The target is an AMP-binding enzyme C-terminal domain-containing protein from Xenorhabdus bovienii, and the sequence used here may be just one domain of it. The site is a largely hydrophobic strand and loop, flanked by an acidic stretch and a helix. The binder is a 125-residue nanobody.

Target sequence: MYHHYEFLFSLELENILSNYPGILAAAVVAKPDLHWGEVPHAFIELEENSSVTEIELDNYMLSIIARYKRPKGYTFLILPRNTNGKIIKEQLRNIIMNSK

Starting nanobody: QVQLQESGGGLVQAGGSLRLSCAASGRIDDLFTMGWFRQAPGKEREFVAAILLINGATKYVDSVKGRFTISRDNSKNTVYLEMNSLKPEDTAVYYCGAVELSRFRGFRASSWDYWGQGTQVTVSS

Co-folded model of the target and the binder:
Amino acid sequence: MYHHYEFLFSLELENILSNYPGILAAAVVAKPDLHWGEVPHAFIELEENSSVTEIELDNYMLSIIARYKRPKGYTFLILPRNTNGKIIKEQLRNIIMNSK
Amino acid sequence: QVQLQESGGGLVQAGGSLRLSCAASGRIDDLFTMGWFRQAPGKEREFVAAILLINGATKYVDSVKGRFTISRDNSKNTVYLEMNSLKPEDTAVYYCGAVELSRFRGFRASSWDYWGQGTQVTVSS
């Protein structure tokens, strides 16, 4: 059940984030949470001359979507991609599990 | 806490190749991004290439795509920059940089925490 909602939320969140100036790409995955079970976590790749901050993104998201849908955390990084250019979400979930 | 040591710079003819190495030591792990920046005289230090160590994801500035390749040696915490088809415009001091994932905020040199001493690359016409 929750996997269906995670899929729907991730596409909506990714589309909204990708429209923000200075973001090259975004991927949203579920992160385990002791209080909520799972929460959305956004992985952001910036354009090379961008200086977008987490505070900017959180304010932007609060202005557009319902509070409960917004990512609870943001990680900036170089997004992992396969040879077809598709973002490898499994590697992002592994980063969550390894970064305590 | 992280020490970076570059090597491999030198003088090369236009069209030639060089390989730069950066050895990292100290409190570094796979949750770091390592990369290369360069600084020509009178210019700011600018981004060239980076690699996220945990998964090997790479990023390049447009002007070097297809000519430069960044890679890593997992067993030695060493990052390489293979530079092919070198142009006089690539002449600069090349710096190895590092930043941990929790502090990464893009590709401006001012946002990276650790730096080597630099290695000169000179490309003659």

All structures and binding outcomes here come from computational prediction, not from measurement. Numbering runs sequentially along each chain rather than following an antibody scheme, and mutations are always in the nanobody.

At the start, CDR2 puts L52 against target L77, A57 against target I78 and P80, and I54 against target I95. Its N55 hydrogen bonds to target Q91, and K59 forms a salt bridge with target E45. From CDR3, L101, F104 and R105 cover target T75 to L77, F107 rests on target E48 and I78, and R108 hydrogen bonds to the backbone of target N49. Each mutant is built on the current lead, meaning the best design so far, and compared with it.

The predicted binding call for the first mutant, L52M+A57V+L101Y+F107H, is a large loss. All four original side chains pack along target T75 to P80, and the mutant has no reliable docked position. It adds bulk at 57 and 101 and polarity at 107, but four simultaneous mutations leave the cause open.

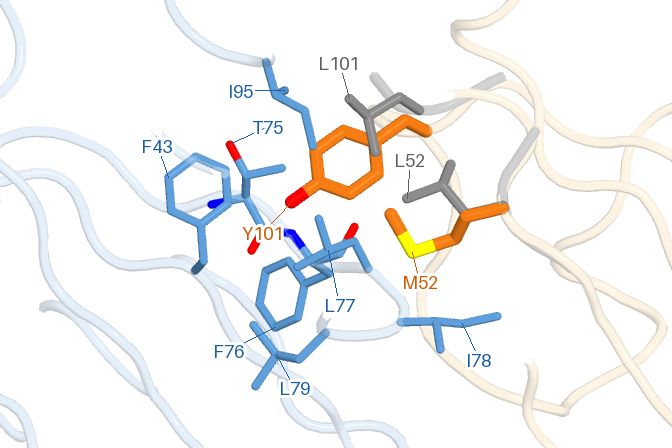
L101Y and L52M laid onto the earlier pose near target T75, L77 and I78, with old side chains gray, new ones orange and target residues blue. Here and below, any dashes link polar atoms that lie close in one sampled model; the text follows the consensus of the predictions, so the two can differ.

In the T58L+K59R+F107N+R108K variant, binding is predicted to be much weaker than in the current lead, with no dependable pose. T58 only grazes target I78, but the other three hold the acidic flank. K59R and R108K preserve charge while altering reach and hydrogen-bond geometry, and F107N removes a ring from target E48 and I78. Any of these could matter.

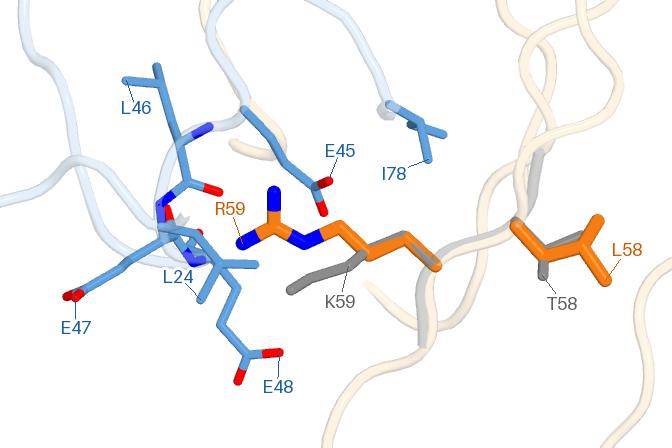
K59R and T58L overlaid on the earlier pose beside target E45, E48 and I78.

Relative to the current lead, A57F makes the modelled interaction far weaker. The alanine methyl in CDR2 sits against target I78 and P80, and with phenylalanine there the complex is no longer confidently placed. My inference is that the chains approach too closely here to admit a ring.

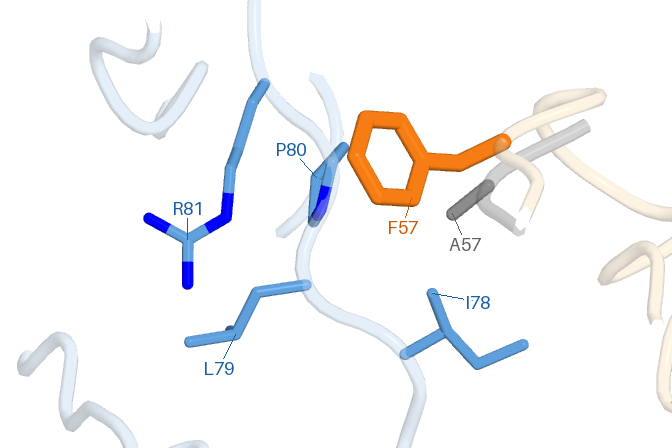
A57F next to target I78, L79 and P80.

For F104M, the computed call is a large loss. F104 in CDR3 lies on target F76 and L77, while the methionine mutant finds no convincing pose. Methionine is hydrophobic too, which suggests that this patch prefers a broad, rigid aromatic face to a flexible chain.

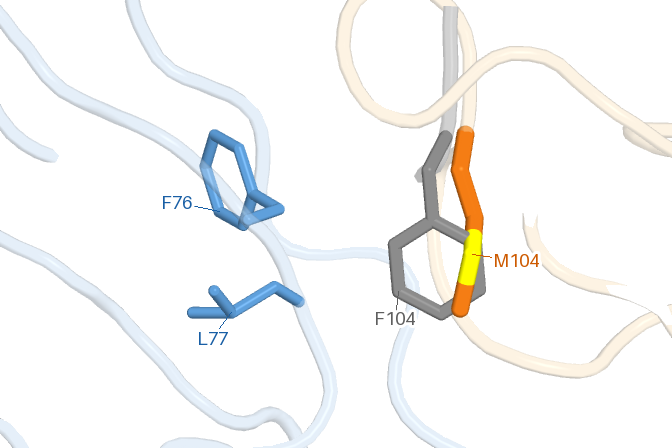
F104M placed on the earlier pose against target F76 and L77.

The F104G variant is expected to bind much more weakly than the current lead. Glycine removes the whole side chain that covers target F76 and L77, and the docking becomes uncertain. It may also loosen the loop, but lost ring packing is the simplest reading of both results at 104.

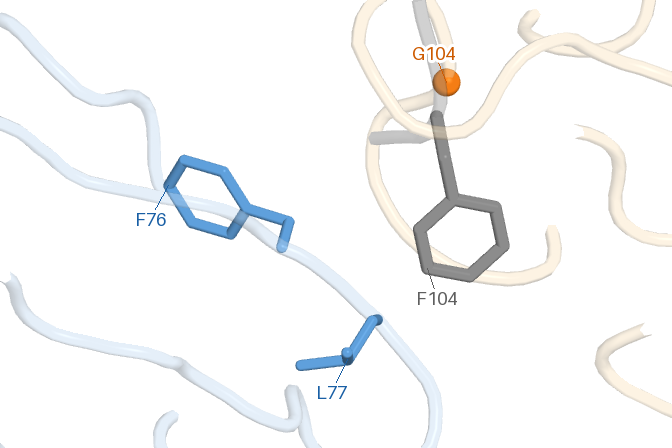
F104G superimposed on the earlier pose by target F76 and L77.

Against the current lead, I54L+L101I+R108P+D113T greatly weakens the predicted interaction, leaving no trustworthy pose. The first two mutations reshape side chains touching target I95 and T75. Proline at 108 cannot supply arginine's hydrogen bond to the target N49 backbone and could distort CDR3. D113 has no steady target contact, though it might support the loop. These effects cannot be separated.

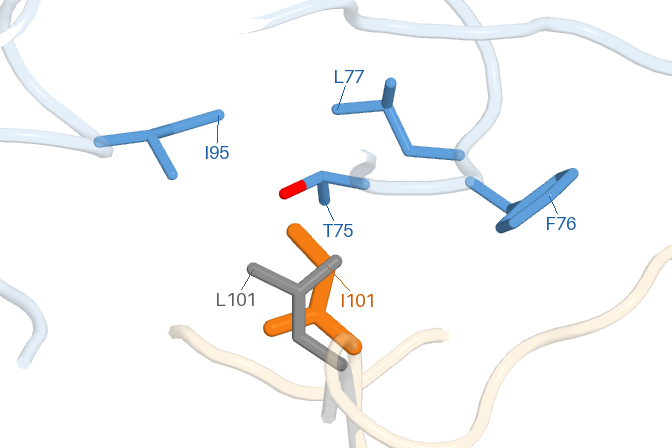
L101I near target T75, F76 and L77.

The modelled verdict on F107L is a large loss. F107 spans target E48 and I78, and no clear binding mode survives with leucine. A flat ring can cover both the isoleucine and the carbon portion of the glutamate, which the shorter, branched leucine probably does less well.

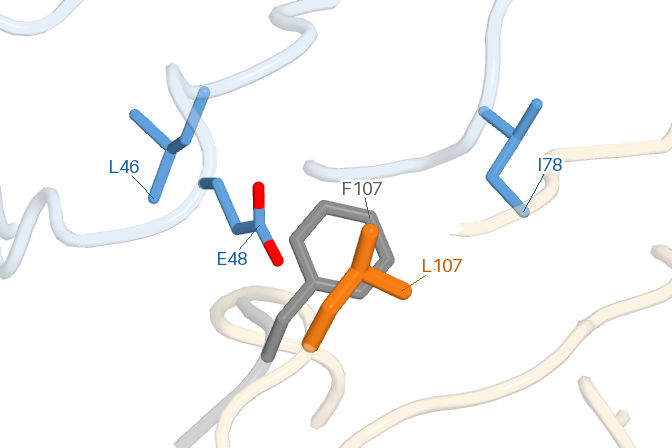
F107L among target L46, E48 and I78.

With A57L, predicted binding is far weaker than in the current lead. Alanine's fit against target I78 and P80 again gives way to an uncertain pose. Leucine is not aromatic, so size looks like the problem it shares with phenylalanine.

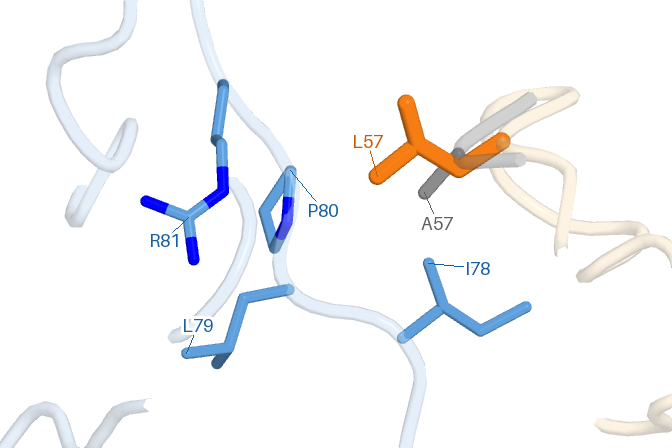
A57L facing target I78, L79 and P80.

Compared with the current lead, R105K makes the computed interaction stronger. The CDR3 arginine packs on target F76, whereas the lysine only brushes target L46 and S50. The charge is retained and the bulky guanidinium group is gone, but the contacts do not explain the gain. R105K is carried forward as the current lead.

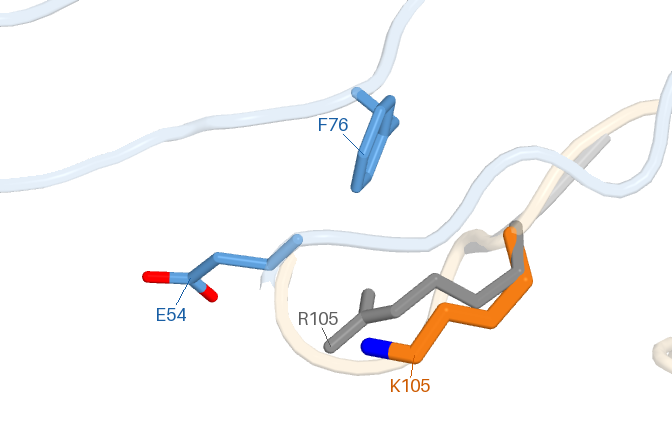
R105K with target E54 and F76.

The predicted result for T33V+A50I+N55L+T58K is a large loss, without a well-defined complex. T33 in CDR1 and A50 and T58 in CDR2 all lightly touch target I78, so the larger residues at 50 and 58 may crowd that area. Leucine also cannot make N55's side-chain hydrogen bond to target Q91, though nothing isolates that as the cause.

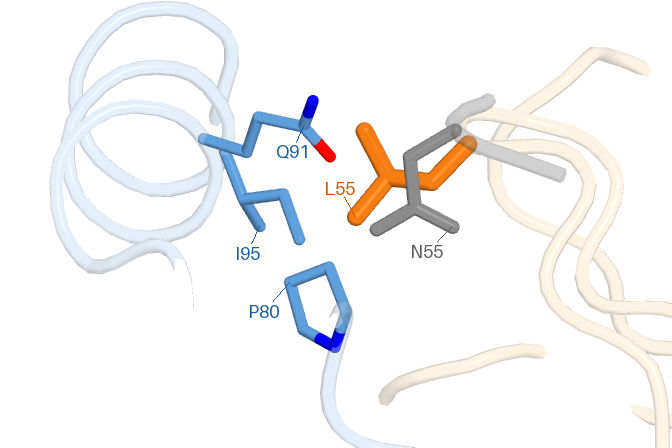
N55L near target P80, Q91 and I95.

In the A50S+T58Q+L101S+F107Y variant, modelled binding is much weaker than in the current lead, and the pose is unreliable. In the lead, L101 packs on target T75 and L77, and a small polar serine would cover them poorly. The other three mutations all add polar groups around target I78, so I would not blame any one position.

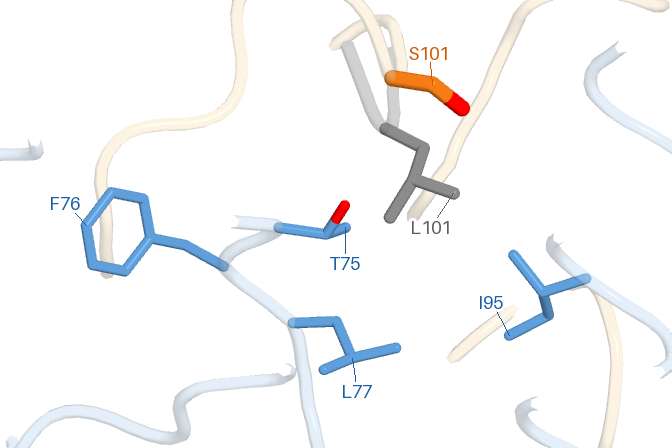
L101S laid onto the earlier pose near target T75, F76 and L77.

Relative to the current lead, K59N sharply weakens the expected interaction. Lysine lays its carbon chain on target I78 and pairs its charge with target E45, while the asparagine mutant cannot be docked with confidence. Being short and neutral, asparagine presumably gives up both contributions, so this does not tell us which matters more.

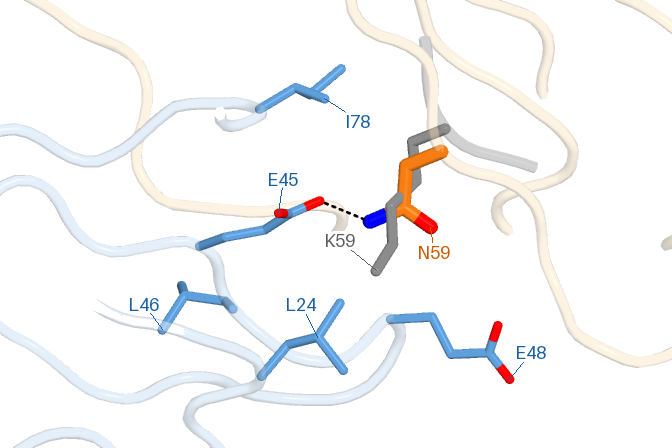
K59N beside target E45, E48 and I78.

The computed call for A57H is a large loss. The close contact with target I78 and P80 is replaced by another unresolved pose. Polar histidine fares like hydrophobic leucine and phenylalanine, supporting the idea that this position has little room.

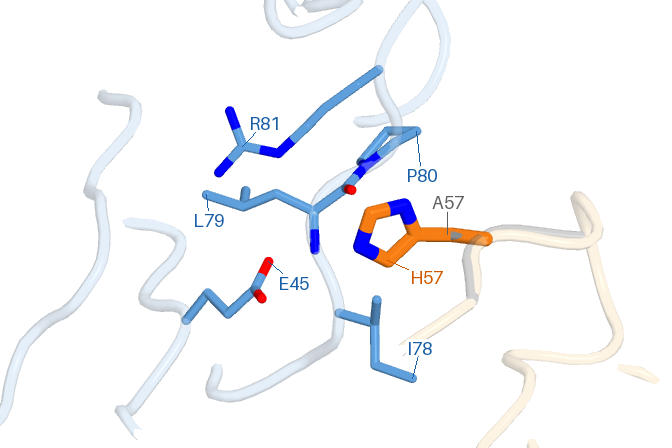
A57H overlaid on the earlier pose by target I78, L79 and P80.

The L31T variant is predicted to bind about as strongly as the current lead. L31 in CDR1 only skims target N98 and S99, and threonine makes no steady contact. Leucine apparently contributes little at this edge of the interface. The mutation is not kept.

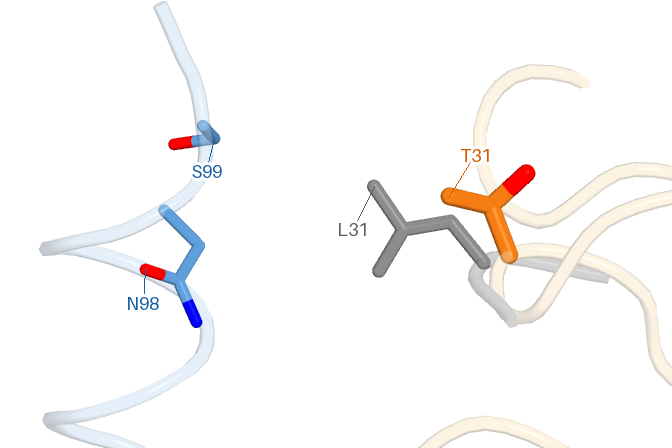
L31T near target N98 and S99.

Set against the current lead, I51V+L52G+T58K+F107Q makes the modelled interaction far weaker, with no credible pose. I51 and T58 are marginal contacts of target I78. The likelier culprits are L52G, which removes the side chain on target L77, and F107Q, which takes the ring off target E48 and I78, but neither is tested alone.

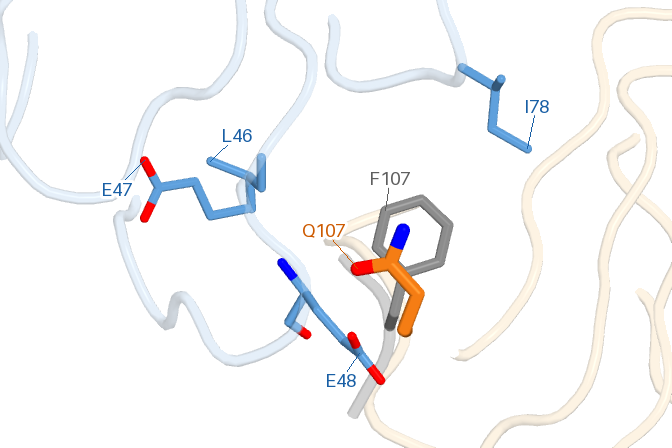
F107Q alongside target E47, E48 and I78.

For I54Q+K59V+G106W+F107Y, the binding prediction is a large loss, and the nanobody's placement is uncertain. Glutamine makes the contact with target I95 more polar, and valine lacks the charge and reach to pair with target E45. Tryptophan adds great bulk where G106 just touches target L46, and tyrosine adds a hydroxyl near target E48. Several explanations fit.

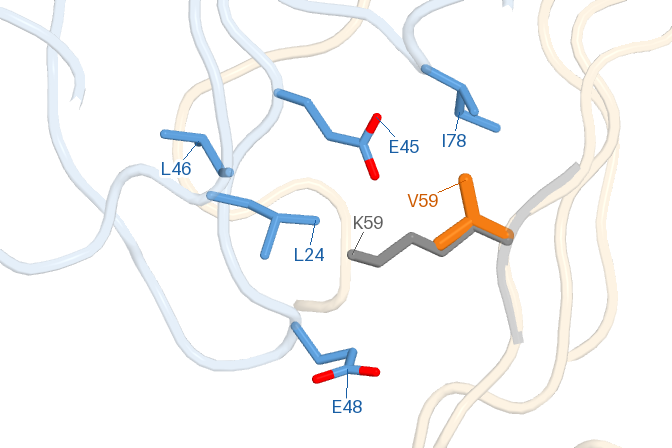
K59V placed on the earlier pose near target E45, E48 and I78.

In the N55Y variant, predicted binding is stronger than in the current lead. Asparagine offers just its hydrogen bond to target Q91. Tyrosine hydrogen bonds to that residue's backbone and also packs on target Q91 and I95, while the nanobody's I54 loses its own contact with I95. Combining a polar tip with a broad packing surface probably suits this partly hydrophobic helix face. The current lead becomes N55Y+R105K.

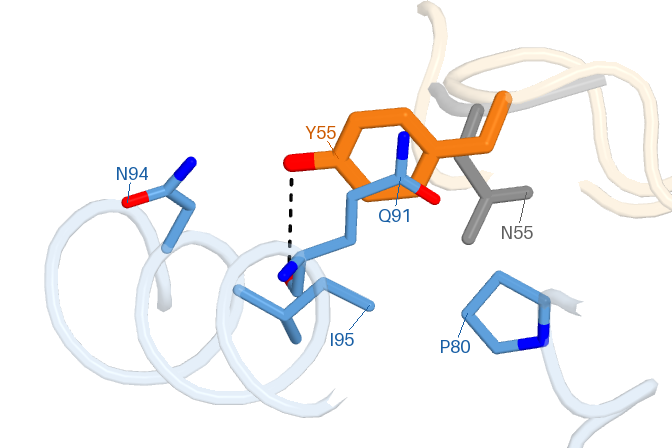
N55Y against target P80, Q91 and I95.

Relative to the current lead, L31W+L52V+I54R+F107Y makes the computed interaction stronger. Position 31 goes from no steady contact to a tryptophan lying across target I95, N98 and K100, whose length suits a large ring. V52 packs on target I78 where leucine met L77, and R54 just reaches target N98 from a position that had lost contact. Y107 keeps the packing on target E48 and I78 and adds E47.

The surroundings shift too. Y55 now hydrogen bonds to the backbone of target I78 instead of Q91, K59 loses its salt bridge with target E45, and L101 stops packing on target T75. Wider aromatic coverage may outweigh those losses, but the credit belongs to the whole set, especially as F107Y also appears in two mutants that fare badly. All four mutations are kept.

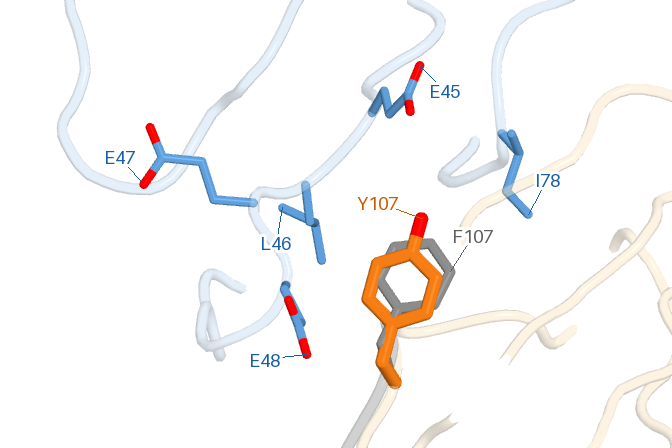
F107Y beside target E47, E48 and I78.

The best design overall is therefore L31W+L52V+I54R+N55Y+R105K+F107Y. Its interface is confidently modelled, and it is predicted to bind far better than the starting nanobody.

Final sequence: QVQLQESGGGLVQAGGSLRLSCAASGRIDDWFTMGWFRQAPGKEREFVAAIVLRYGATKYVDSVKGRFTISRDNSKNTVYLEMNSLKPEDTAVYYCGAVELSRFKGYRASSWDYWGQGTQVTVSS

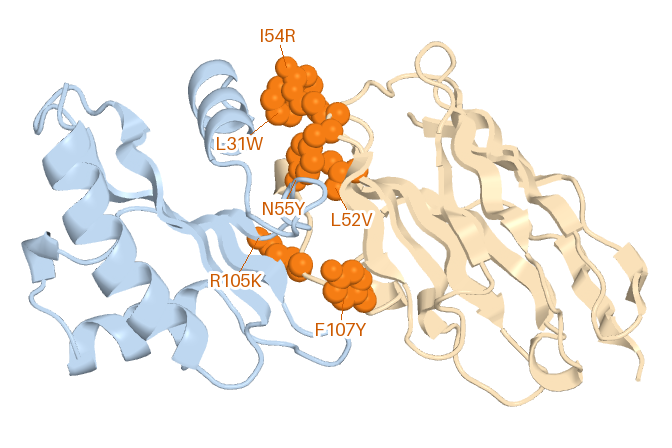
The whole final complex, with the target pale blue, the nanobody pale orange and side chains that differ from the start as orange spheres.

For this target, the predictions favor an interface centred on target I78, surrounded by the nanobody's V52, A57, K59 and Y107, with Y55 hydrogen bonding to its backbone. They favor aromatic rings at four nanobody positions: phenylalanine at 104 over target F76 and L77, phenylalanine or tyrosine at 107 over target E48 and I78, tyrosine at 55 on target P80 and I95, and tryptophan at 31 along target I95 to K100. The support for that tryptophan comes only from a combined mutant.

They also favor a small alanine at 57 and lysine at both 59 and 105. K59 ends up packing on target E48 and I78 without its salt bridge, so its long chain may matter as much as its charge. In the framework, V61 also packs on target E48, while D62 puts a like charge close to it, an untested possible liability. The changes the predictions most clearly discourage are adding bulk at 57, removing the ring at 104 or 107, and swapping K59 for a short, neutral residue.